Scientist: The target is the phage tail tube assembly chaperone from Pediococcus pentosaceus, with this sequence: MAVKINAKILGINKPIEVKESNRNLKLAMKLQIKFAENSEIDSDDAMESITGLLEIEEATTEFISTVLRLNEKQQEELEDLDQEETGDLLQEVLSKLLHLDEAEDEDNGEPVKK

The starting design is an antibody Fv, numbered sequentially along each chain: VH: EVQLQESGPGLVKPSETLSLTCTVSGFSIDSGSNSWVRQPPGKGLEWLGVMLRSGKVYYNSVFKSRLTISKDNSKNQVSLKLSSVTAADTAVYYCARQSIFILVIGYWGQGTLVTVSS VL: DIVLTQSPDSLAVSLGERATINCRASESLFKHYLYLLHWFQQKPGQPPKLLIYRVSIRASGIPDRFSGSGSRTDFTLTISSLQAEDVAVYYCHQNKNGVYTFGGGTKVEIK

Co-folded model of the target and the binder:
Amino acid sequence: MAVKINAKILGINKPIEVKESNRNLKLAMKLQIKFAENSEIDSDDAMESITGLLEIEEATTEFISTVLRLNEKQQEELEDLDQEETGDLLQEVLSKLLHLDEAEDEDNGEPVKK
Amino acid sequence: EVQLQESGPGLVKPSETLSLTCTVSGFSIDSGSNSWVRQPPGKGLEWLGVMLRSGKVYYNSVFKSRLTISKDNSKNQVSLKLSSVTAADTAVYYCARQSIFILVIGYWGQGTLVTVSS
Amino acid sequence: DIVLTQSPDSLAVSLGERATINCRASESLFKHYLYLLHWFQQKPGQPPKLLIYRVSIRASGIPDRFSGSGSRTDFTLTISSLQAEDVAVYYCHQNKNGVYTFGGGTKVEIK
């Protein structure tokens, strides 16, 4: 199975097909764990806050580059994005790969109750 | 399957301590964060506090002086204590849990009504 | 604590018409590349249900008539064609730091 990722913000006009491989799913899950861990950082500790921001920045750009198989030029485009643009692209990749936006499914009937 | 079940007395006398327990099944309480949220009858949602995965607790500043959130790992439970209650503390109390996949509250208990009355 | 101000407090909309709910935050909700603003739906007698998270992502099973938008401090929930089952109270919610908050709620009714 593969998902189609909109990466026009990187100058890539056609959607990128990303395989739902065990590798890609593990990368997505590892990034989600880093976000969860960093949500607990106390903003009063400047060194801890900076370390957390760097960890998130490095993990995010590495995740996007790896999953989208970006070449060197496209990686430079990624590095030139501002934080909001990077966040938009990140959400596109994560939501598609982890199927977090199931409302895009053709049959959007009643939710399954658990 | 993740389930959250609130339990505790439905009636509490003024000036006493309201004490509730949320029993979590389907995962360890240490694998995610648990919030307490309440809703007075006919009113909106009020977030009370959260216990994070690390065990650190944050409280709504309005209630901070009266709130204690604690855990019991052996029973997989998170507990809420609200001291010195008044009629204004009458509400439905919810246990809620953040989903690791979306990093926002994704699981709610059914809620339990606590009435503060003489 | 971050204050979320919803408007309007209540909204009456004809079936099939558009409903728009606004949420304004007392500070930017941006953290770690993401805006941490979410929407919950609560129907009478039920616990709240996640509707949209991180501004614009629909939760599992949420119809595409629900959409969210916004940035920084100003966010909007839109129901493009109101259905009878959409009668509920809608809350915005932020979890940017350890102290989370809800907006005051917006009651949506059929006109």
């Amino acid at each position: 199975m593969a998902v189609k990722i909109n990466a026009k913000i990187l100058g890539i006009n056609k959607p990128i097909e990303v395989k739902e491989s065990n590798r890609n799913l593990k990368l997505a899950m590892k990034l989600q764990i880093k976000f969860a861990e960093n949500s607990e950082i106390d903003s009063d500790d400047a060194m801890e806050s900076i370390t957390g921001l760097l960890e998130i920045e490095e993990a995010t750009t590495e995740f996007i580059s790896t999953v989208l198989r970006l070449n060197e030029k496209q990686q430079e485009e990624l590095e030139d994005l501002d934080q909001e643009e990077t966040g938009d692209l990140l959400q596109e990749v994560l939501s598609k790969l982890l199927h977090l936006d199931e409302a895009e499914d053709e049959d959007n009937g009643e939710p399954v109750k658990k | 399957e993740v389930q959250l079940q609130e339990s505790g007395p439905g009636l509490v006398k003024p000036s006493e301590t309201l004490s509730l327990t949320c029993t979590v099944s389907g995962f360890s309480i240490d694998s995610g964060s648990n919030s307490w949220v309440r809703q007075p009858p006919g009113k909106g949602l009020e977030w009370l506090g959260v216990m994070l995965r690390s065990g650190k607790v944050y409280y709504n500043s309005v209630f901070k002086s009266r709130l204690t959130i604690s855990k019991d790992n052996s029973k997989n439970q998170v507990s809420l204590k609200l001291s010195s209650v008044t009629a204004a503390d009458t509400a439905v109390y919810y246990c809620a849990r953040q989903s690791i996949f979306i990093l926002v509250i994704g699981y709610w208990g059914q809620g339990t009504l606590v009435t503060v009355s003489s | 604590d971050i204050v979320l101000t919803q408007s309007p407090d209540s909204l009456a909309v004809s079936l099939g018409e558009r409903a728009t709910i606004n949420c304004r935050a007392s500070e930017s909700l941006f953290k770690h590349y993401l805006y941490l603003l979410h929407w919950f739906q609560q129907k009478p007698g039920q616990p709240p249900k996640l509707l949209i998270y991180r501004v614009s992502i629909r939760a599992s099973g949420i119809p595409d008539r629900f959409s969210g938008s916004g940035s920084r401090t100003d966010f909007t929930l839109t129901i493009s064609s109101l259905q009878a089952e959409d009668v509920a109270v809608y809350y915005c919610h932020q979890n940017k730091n350890g102290v989370y908050t809800f907006g005051g709620g917006t009651k949506v009714e059929i006109k």

How does it sit?

Colleague: Heavy-chain CDR-H2 meets the target's acidic E40 and D42, while CDR-H3 lies against target M29, Q32, F35, A36 and L100. Light-chain CDR-L1 covers a helical surface that includes target F35, T60, Q83 and E84. Every structure and binding verdict here comes from computation, not experiment.

Scientist: One mutant combines heavy-chain Y to I at position 58 with light-chain Y to R at position 35. The first tyrosine grazes target E40 and D42; the second packs against and hydrogen-bonds to target E84. Could the pair cost the binder some grip?

Colleague: No, the predicted grip stays about the same, so the starting design remains the running best. Neither new residue holds a steady contact. Even arginine's positive charge finds no lasting partner in E84.

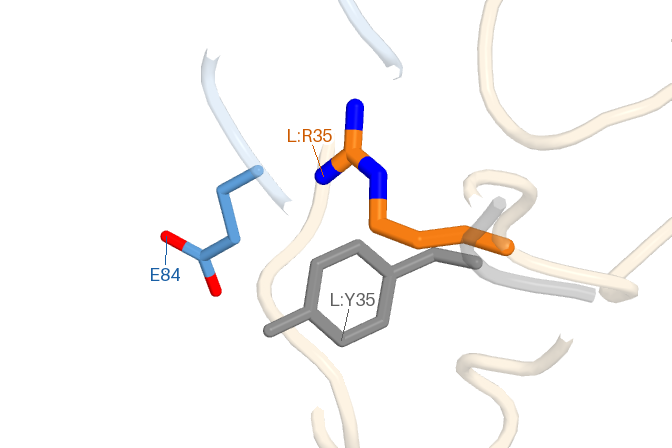
Light-chain Y to R at position 35 near target E84, with the old side chain gray, the new one orange and target residues blue. These views use one predicted model apiece and draw its polar contacts as dashes; only those that persist from model to model count as bonds in the text.

Scientist: Heavy-chain F101 rests on target M29, and its backbone hydrogen-bonds to target Q32. Weaker or stronger with F to R at position 101?

Colleague: Neither, by prediction, though the pose shifts. Arginine keeps the Q32 bond, hydrogen-bonds to the backbone of target L98 and leans on target L100. These contacts may offset leaving M29.

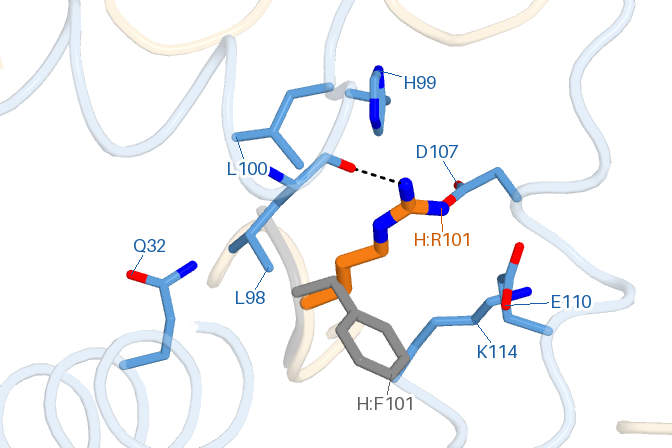
Heavy-chain F to R at position 101, with target Q32, L98 and L100.

Scientist: Light-chain R58 only brushes target L100, D101, A103 and E104. Which way does affinity move with R to S at position 58?

Colleague: Predicted affinity stays put. Serine still skims L100 and D101, and the lost charge seems to have contributed little despite its acidic neighbours.

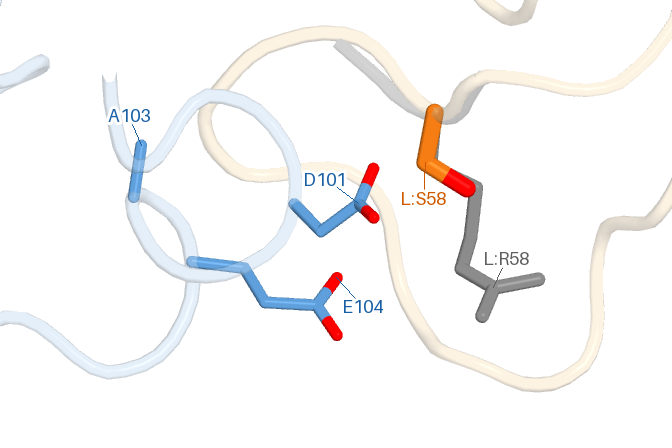
Light-chain R to S at position 58, with target D101, A103 and E104.

Scientist: Light-chain F30 lies against target Q83 and E84. Could F to S at position 30 cost some grip?

Colleague: Yes, the predicted grip loosens greatly, and the complex has no reliable pose. A ring can cover the carbon stems of glutamine and glutamate, and serine is probably too small to do so.

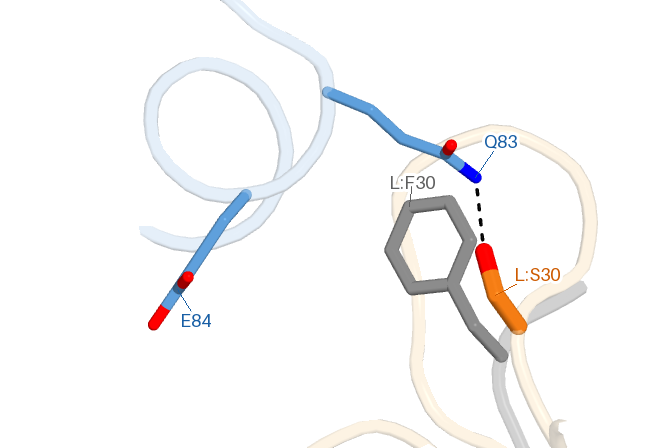
Light-chain F to S at position 30, with target Q83 and E84.

Scientist: Heavy-chain S54 hydrogen-bonds to target E40 through both side chain and backbone, and heavy-chain Y58 grazes target E40 and D42. Weaker or stronger with S to R at position 54 plus Y to R at position 58?

Colleague: Neither, as modelled. R54 keeps only the backbone bond, and R58 settles against D42. Neither forms a salt bridge, which may be why the added charge brings nothing.

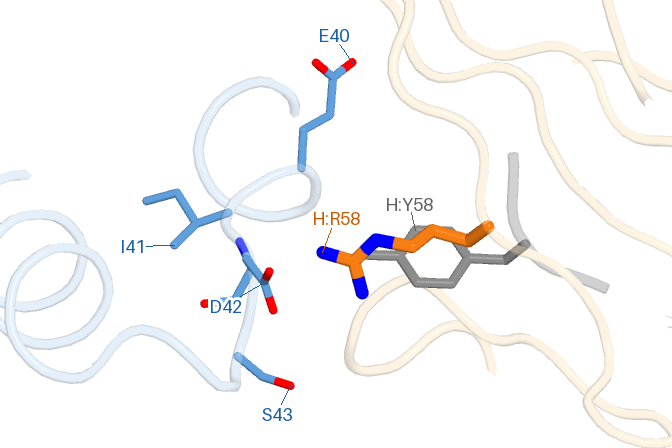
Heavy-chain Y to R at position 58, with target E40 and D42.

Scientist: Light-chain R58 skims the target's loop around D101, and light-chain S60 just reaches target E102. Where does affinity go with R to L at position 58 and S to N at position 60?

Colleague: Essentially nowhere, the prediction says. Leucine has no lasting contact, and asparagine grazes target L100. Heavy-chain I102 comes off L100 and light-chain H32 off target N38, at no evident cost.

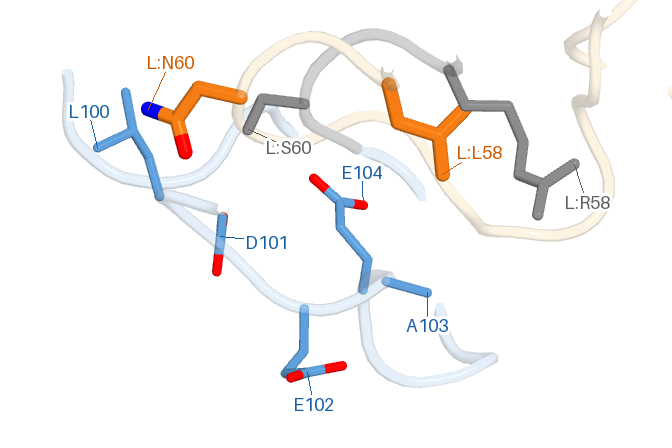
Light-chain R to L at position 58 and S to N at position 60, with target L100 through E104.

Scientist: Back to heavy-chain F101, beside target M29 and Q32. Could F to H at position 101 cost some grip?

Colleague: Yes, the computed grip loosens, and the pose becomes uncertain. Perhaps histidine is too polar to replace phenylalanine against methionine, yet too short to reach arginine's alternative contacts.

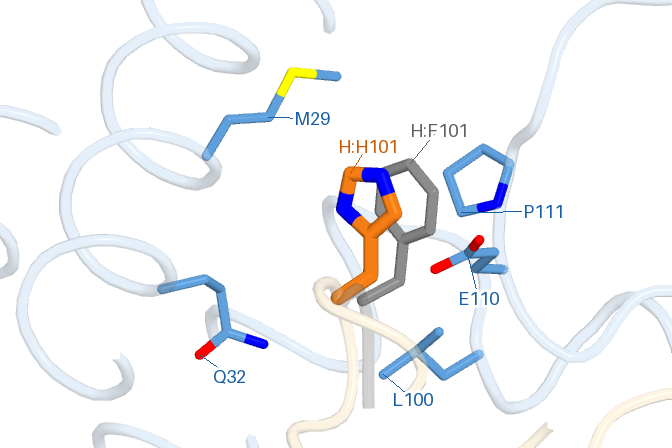
Heavy-chain F to H at position 101, with target M29, Q32 and L100.

Scientist: Weaker or stronger with light-chain R to Y at position 58, where arginine brushes the target's loop around D101?

Colleague: Neither is predicted. Tyrosine merely skims target L100, D101 and E102. This position seems too peripheral for size or charge to matter.

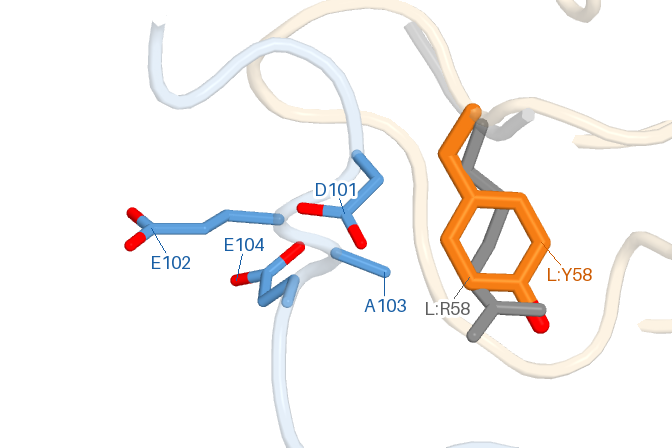
Light-chain R to Y at position 58, with target D101 through E104.

Scientist: Heavy-chain Y58 sits at the edge of target E40 and D42. Which direction does affinity take with Y to F at position 58?

Colleague: It holds level in the model. Phenylalanine grazes D42, and heavy-chain I102 slips off target L100. The hydroxyl appears dispensable here.

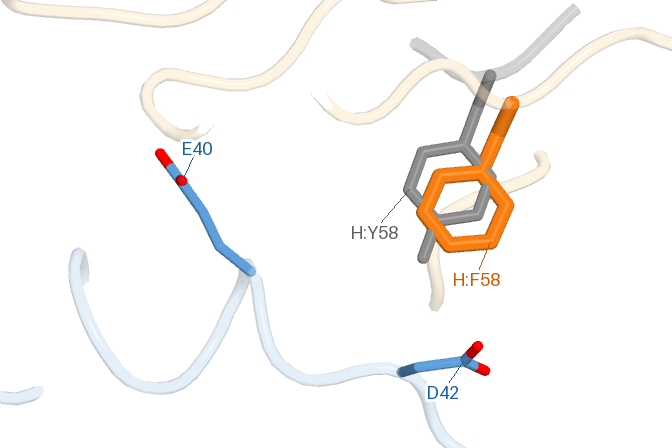
Heavy-chain Y to F at position 58, with target E40 and D42.

Scientist: Heavy-chain L103 nestles against target F35 and A36. Could L to R at position 103 cost some grip?

Colleague: Yes, the predicted grip loosens drastically, leaving no dependable pose. That patch is nonpolar, so a long, charged side chain would probably give up water without finding a partner.

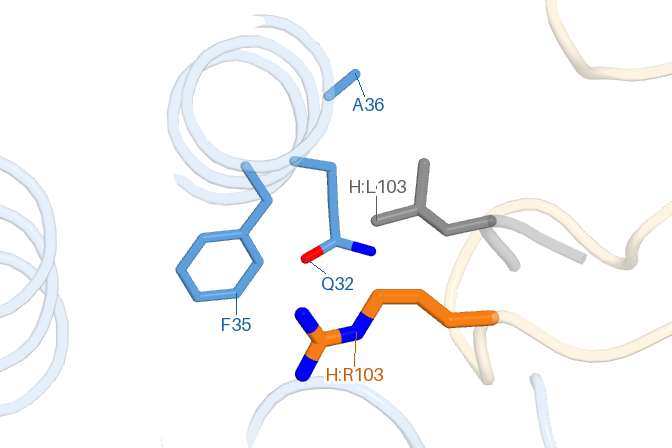
Heavy-chain L to R at position 103, with target Q32, F35 and A36.

Scientist: Weaker or stronger with L to V at position 103, starting from the same heavy-chain leucine on target F35 and A36?

Colleague: Weaker, by prediction. Valine leaves both and only brushes target S39. Heavy-chain R53 gains packing with target E40, while heavy-chain I102 loses target L100. Being nonpolar is apparently insufficient without leucine's reach.

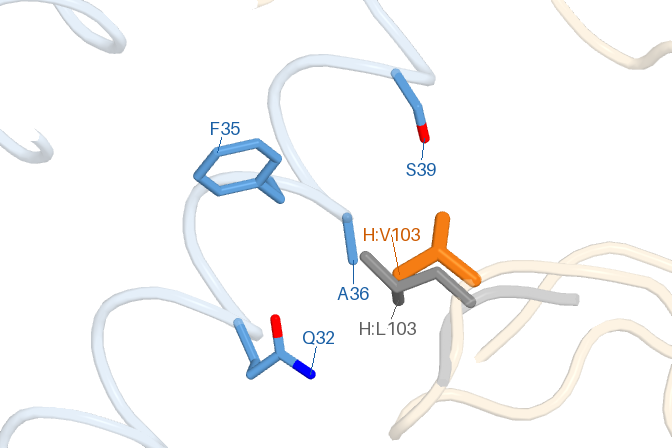
Heavy-chain L to V at position 103, with target F35, A36 and S39.

Scientist: Light-chain L34 touches target F35 and Q91. Which way does affinity move with L to G at position 34?

Colleague: Upward in the prediction, and this becomes the running best. Glycine makes no steady contact, but heavy-chain I100 now packs against target M29 and Q32, with a backbone hydrogen bond to Q32. Light-chain Y33 leaves target I56 and E57, and light-chain Y35 stops packing against target E84. Removing bulk or freeing the loop may let the binder settle differently.

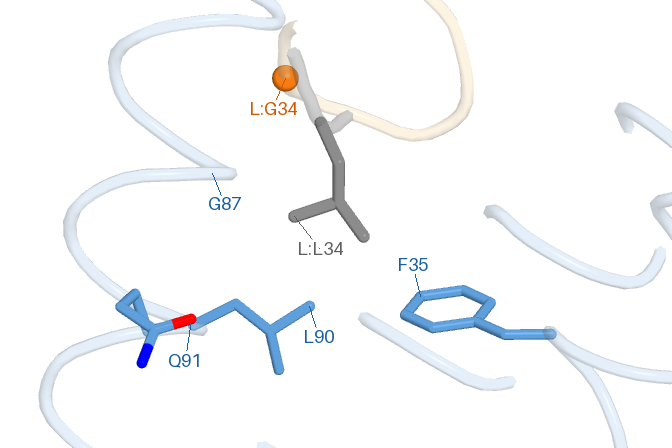
Light-chain L to G at position 34, with target F35 and Q91.

Scientist: With that glycine kept, light-chain F30 still covers target Q83 and E84. Could F to Y at position 30 cost some grip?

Colleague: No, the modelled grip is about unchanged. Tyrosine only grazes Q83, and light-chain H32 loses its hydrogen bond and packing with target N38. The contrast with serine suggests a ring matters, though these contacts don't explain the tolerance.

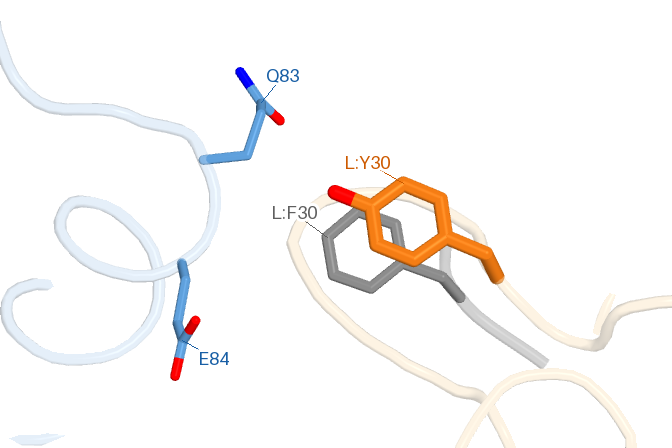
Light-chain F to Y at position 30, with target Q83 and E84.

Scientist: Heavy-chain L52 leans on target E40. Weaker or stronger with L to W at position 52?

Colleague: Stronger, as computed, so tryptophan joins the glycine in the running best. It stays against E40, and heavy-chain R53 gains packing and a backbone hydrogen bond there, while heavy-chain Y58 loses a bond to the E40 backbone. A broad ring may cover the glutamate's stem better.

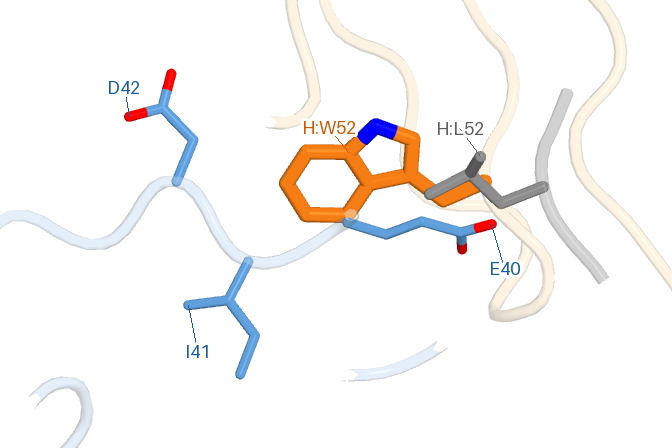
Heavy-chain L to W at position 52, with target E40 and D42.

Scientist: Now heavy-chain W52 rests on target E40, and heavy-chain Y58 on target D42. Where does affinity go with W to Y at position 52 and Y to N at position 58?

Colleague: Predicted affinity rises, and both substitutions enter the running best. Y52 keeps the E40 packing, while N58 has no stable contact. Heavy-chain K56 gains a hydrogen bond to the E40 backbone, and heavy-chain R53 gives up its E40 contacts. The loop may fit better, but neither substitution can be credited alone.

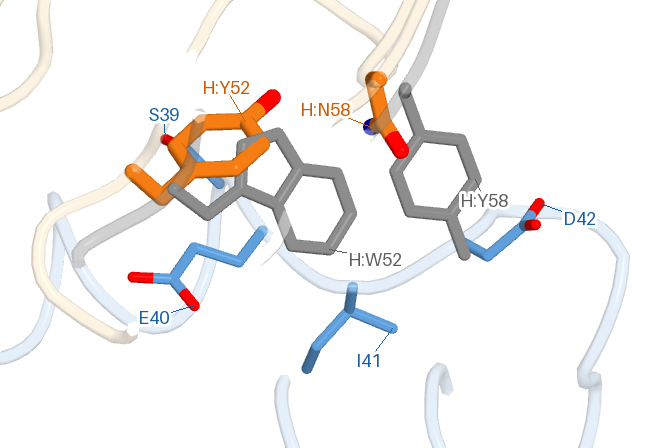
Heavy-chain W to Y at position 52 and Y to N at position 58, with target S39 through D42.

Scientist: Light-chain Y35 still hydrogen-bonds to target E84. Could Y to R at position 35, this time alone, cost some grip?

Colleague: Yes, the predicted grip loosens. Arginine again holds no steady contact. Light-chain Y33 trades target F35 for E57, light-chain H32 gains target I56, and heavy-chain Y52 bonds to the backbone of target S39. The earlier paired mutant was neutral, so the E84 bond may matter more in this background, or the accompanying substitution may have masked its loss.

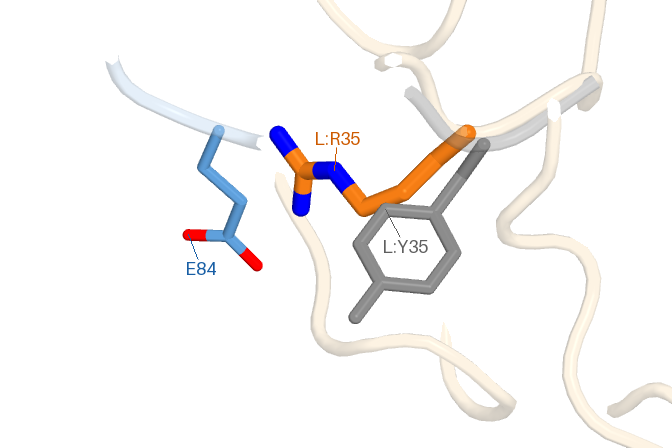
Light-chain Y to R at position 35, with target E84.

Scientist: Which design is best overall?

Colleague: The one with light-chain L to G at position 34, heavy-chain L to Y at position 52 and heavy-chain Y to N at position 58. It has a confident modelled interface and is predicted to bind far better than the start. Its sequence is: VH: EVQLQESGPGLVKPSETLSLTCTVSGFSIDSGSNSWVRQPPGKGLEWLGVMYRSGKVNYNSVFKSRLTISKDNSKNQVSLKLSSVTAADTAVYYCARQSIFILVIGYWGQGTLVTVSS VL: DIVLTQSPDSLAVSLGERATINCRASESLFKHYGYLLHWFQQKPGQPPKLLIYRVSIRASGIPDRFSGSGSRTDFTLTISSLQAEDVAVYYCHQNKNGVYTFGGGTKVEIK

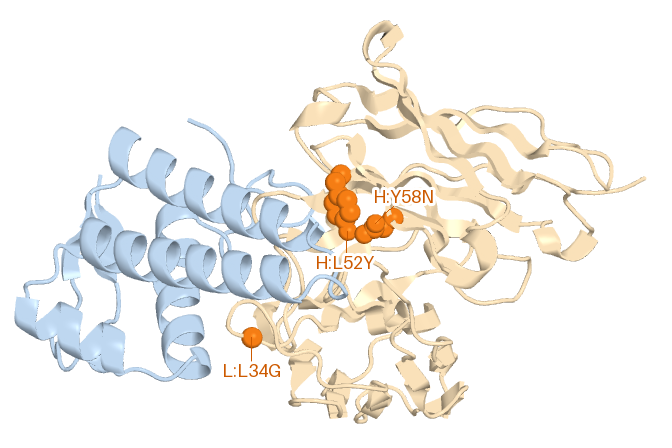
The whole final complex, with the target pale blue, the binder pale orange and side chains that differ from the start as orange spheres.

Scientist: So what does this target want from a binder?

Colleague: In the heavy chain, the predictions favor leucine at 103 against target F35 and A36, with I100 and F101 covering target M29 and bonding to Q32 through their backbones. They favor an aromatic residue at 52 against target E40, backed by hydrogen bonds from S54 and K56.

In the light chain, they favor a ring at 30 beside target Q83 and E84, glycine over leucine at 34, and tyrosine at 35 bonding to E84, while H32 and Y33 lie against target F35. Position 58 in either chain tolerates varied side chains.

They argue against arginine or valine at heavy-chain 103, histidine at heavy-chain 101, serine at light-chain 30 and, in the final design, arginine at light-chain 35. Although this surface is rich in acidic residues, no mutant that adds arginine improves predicted binding.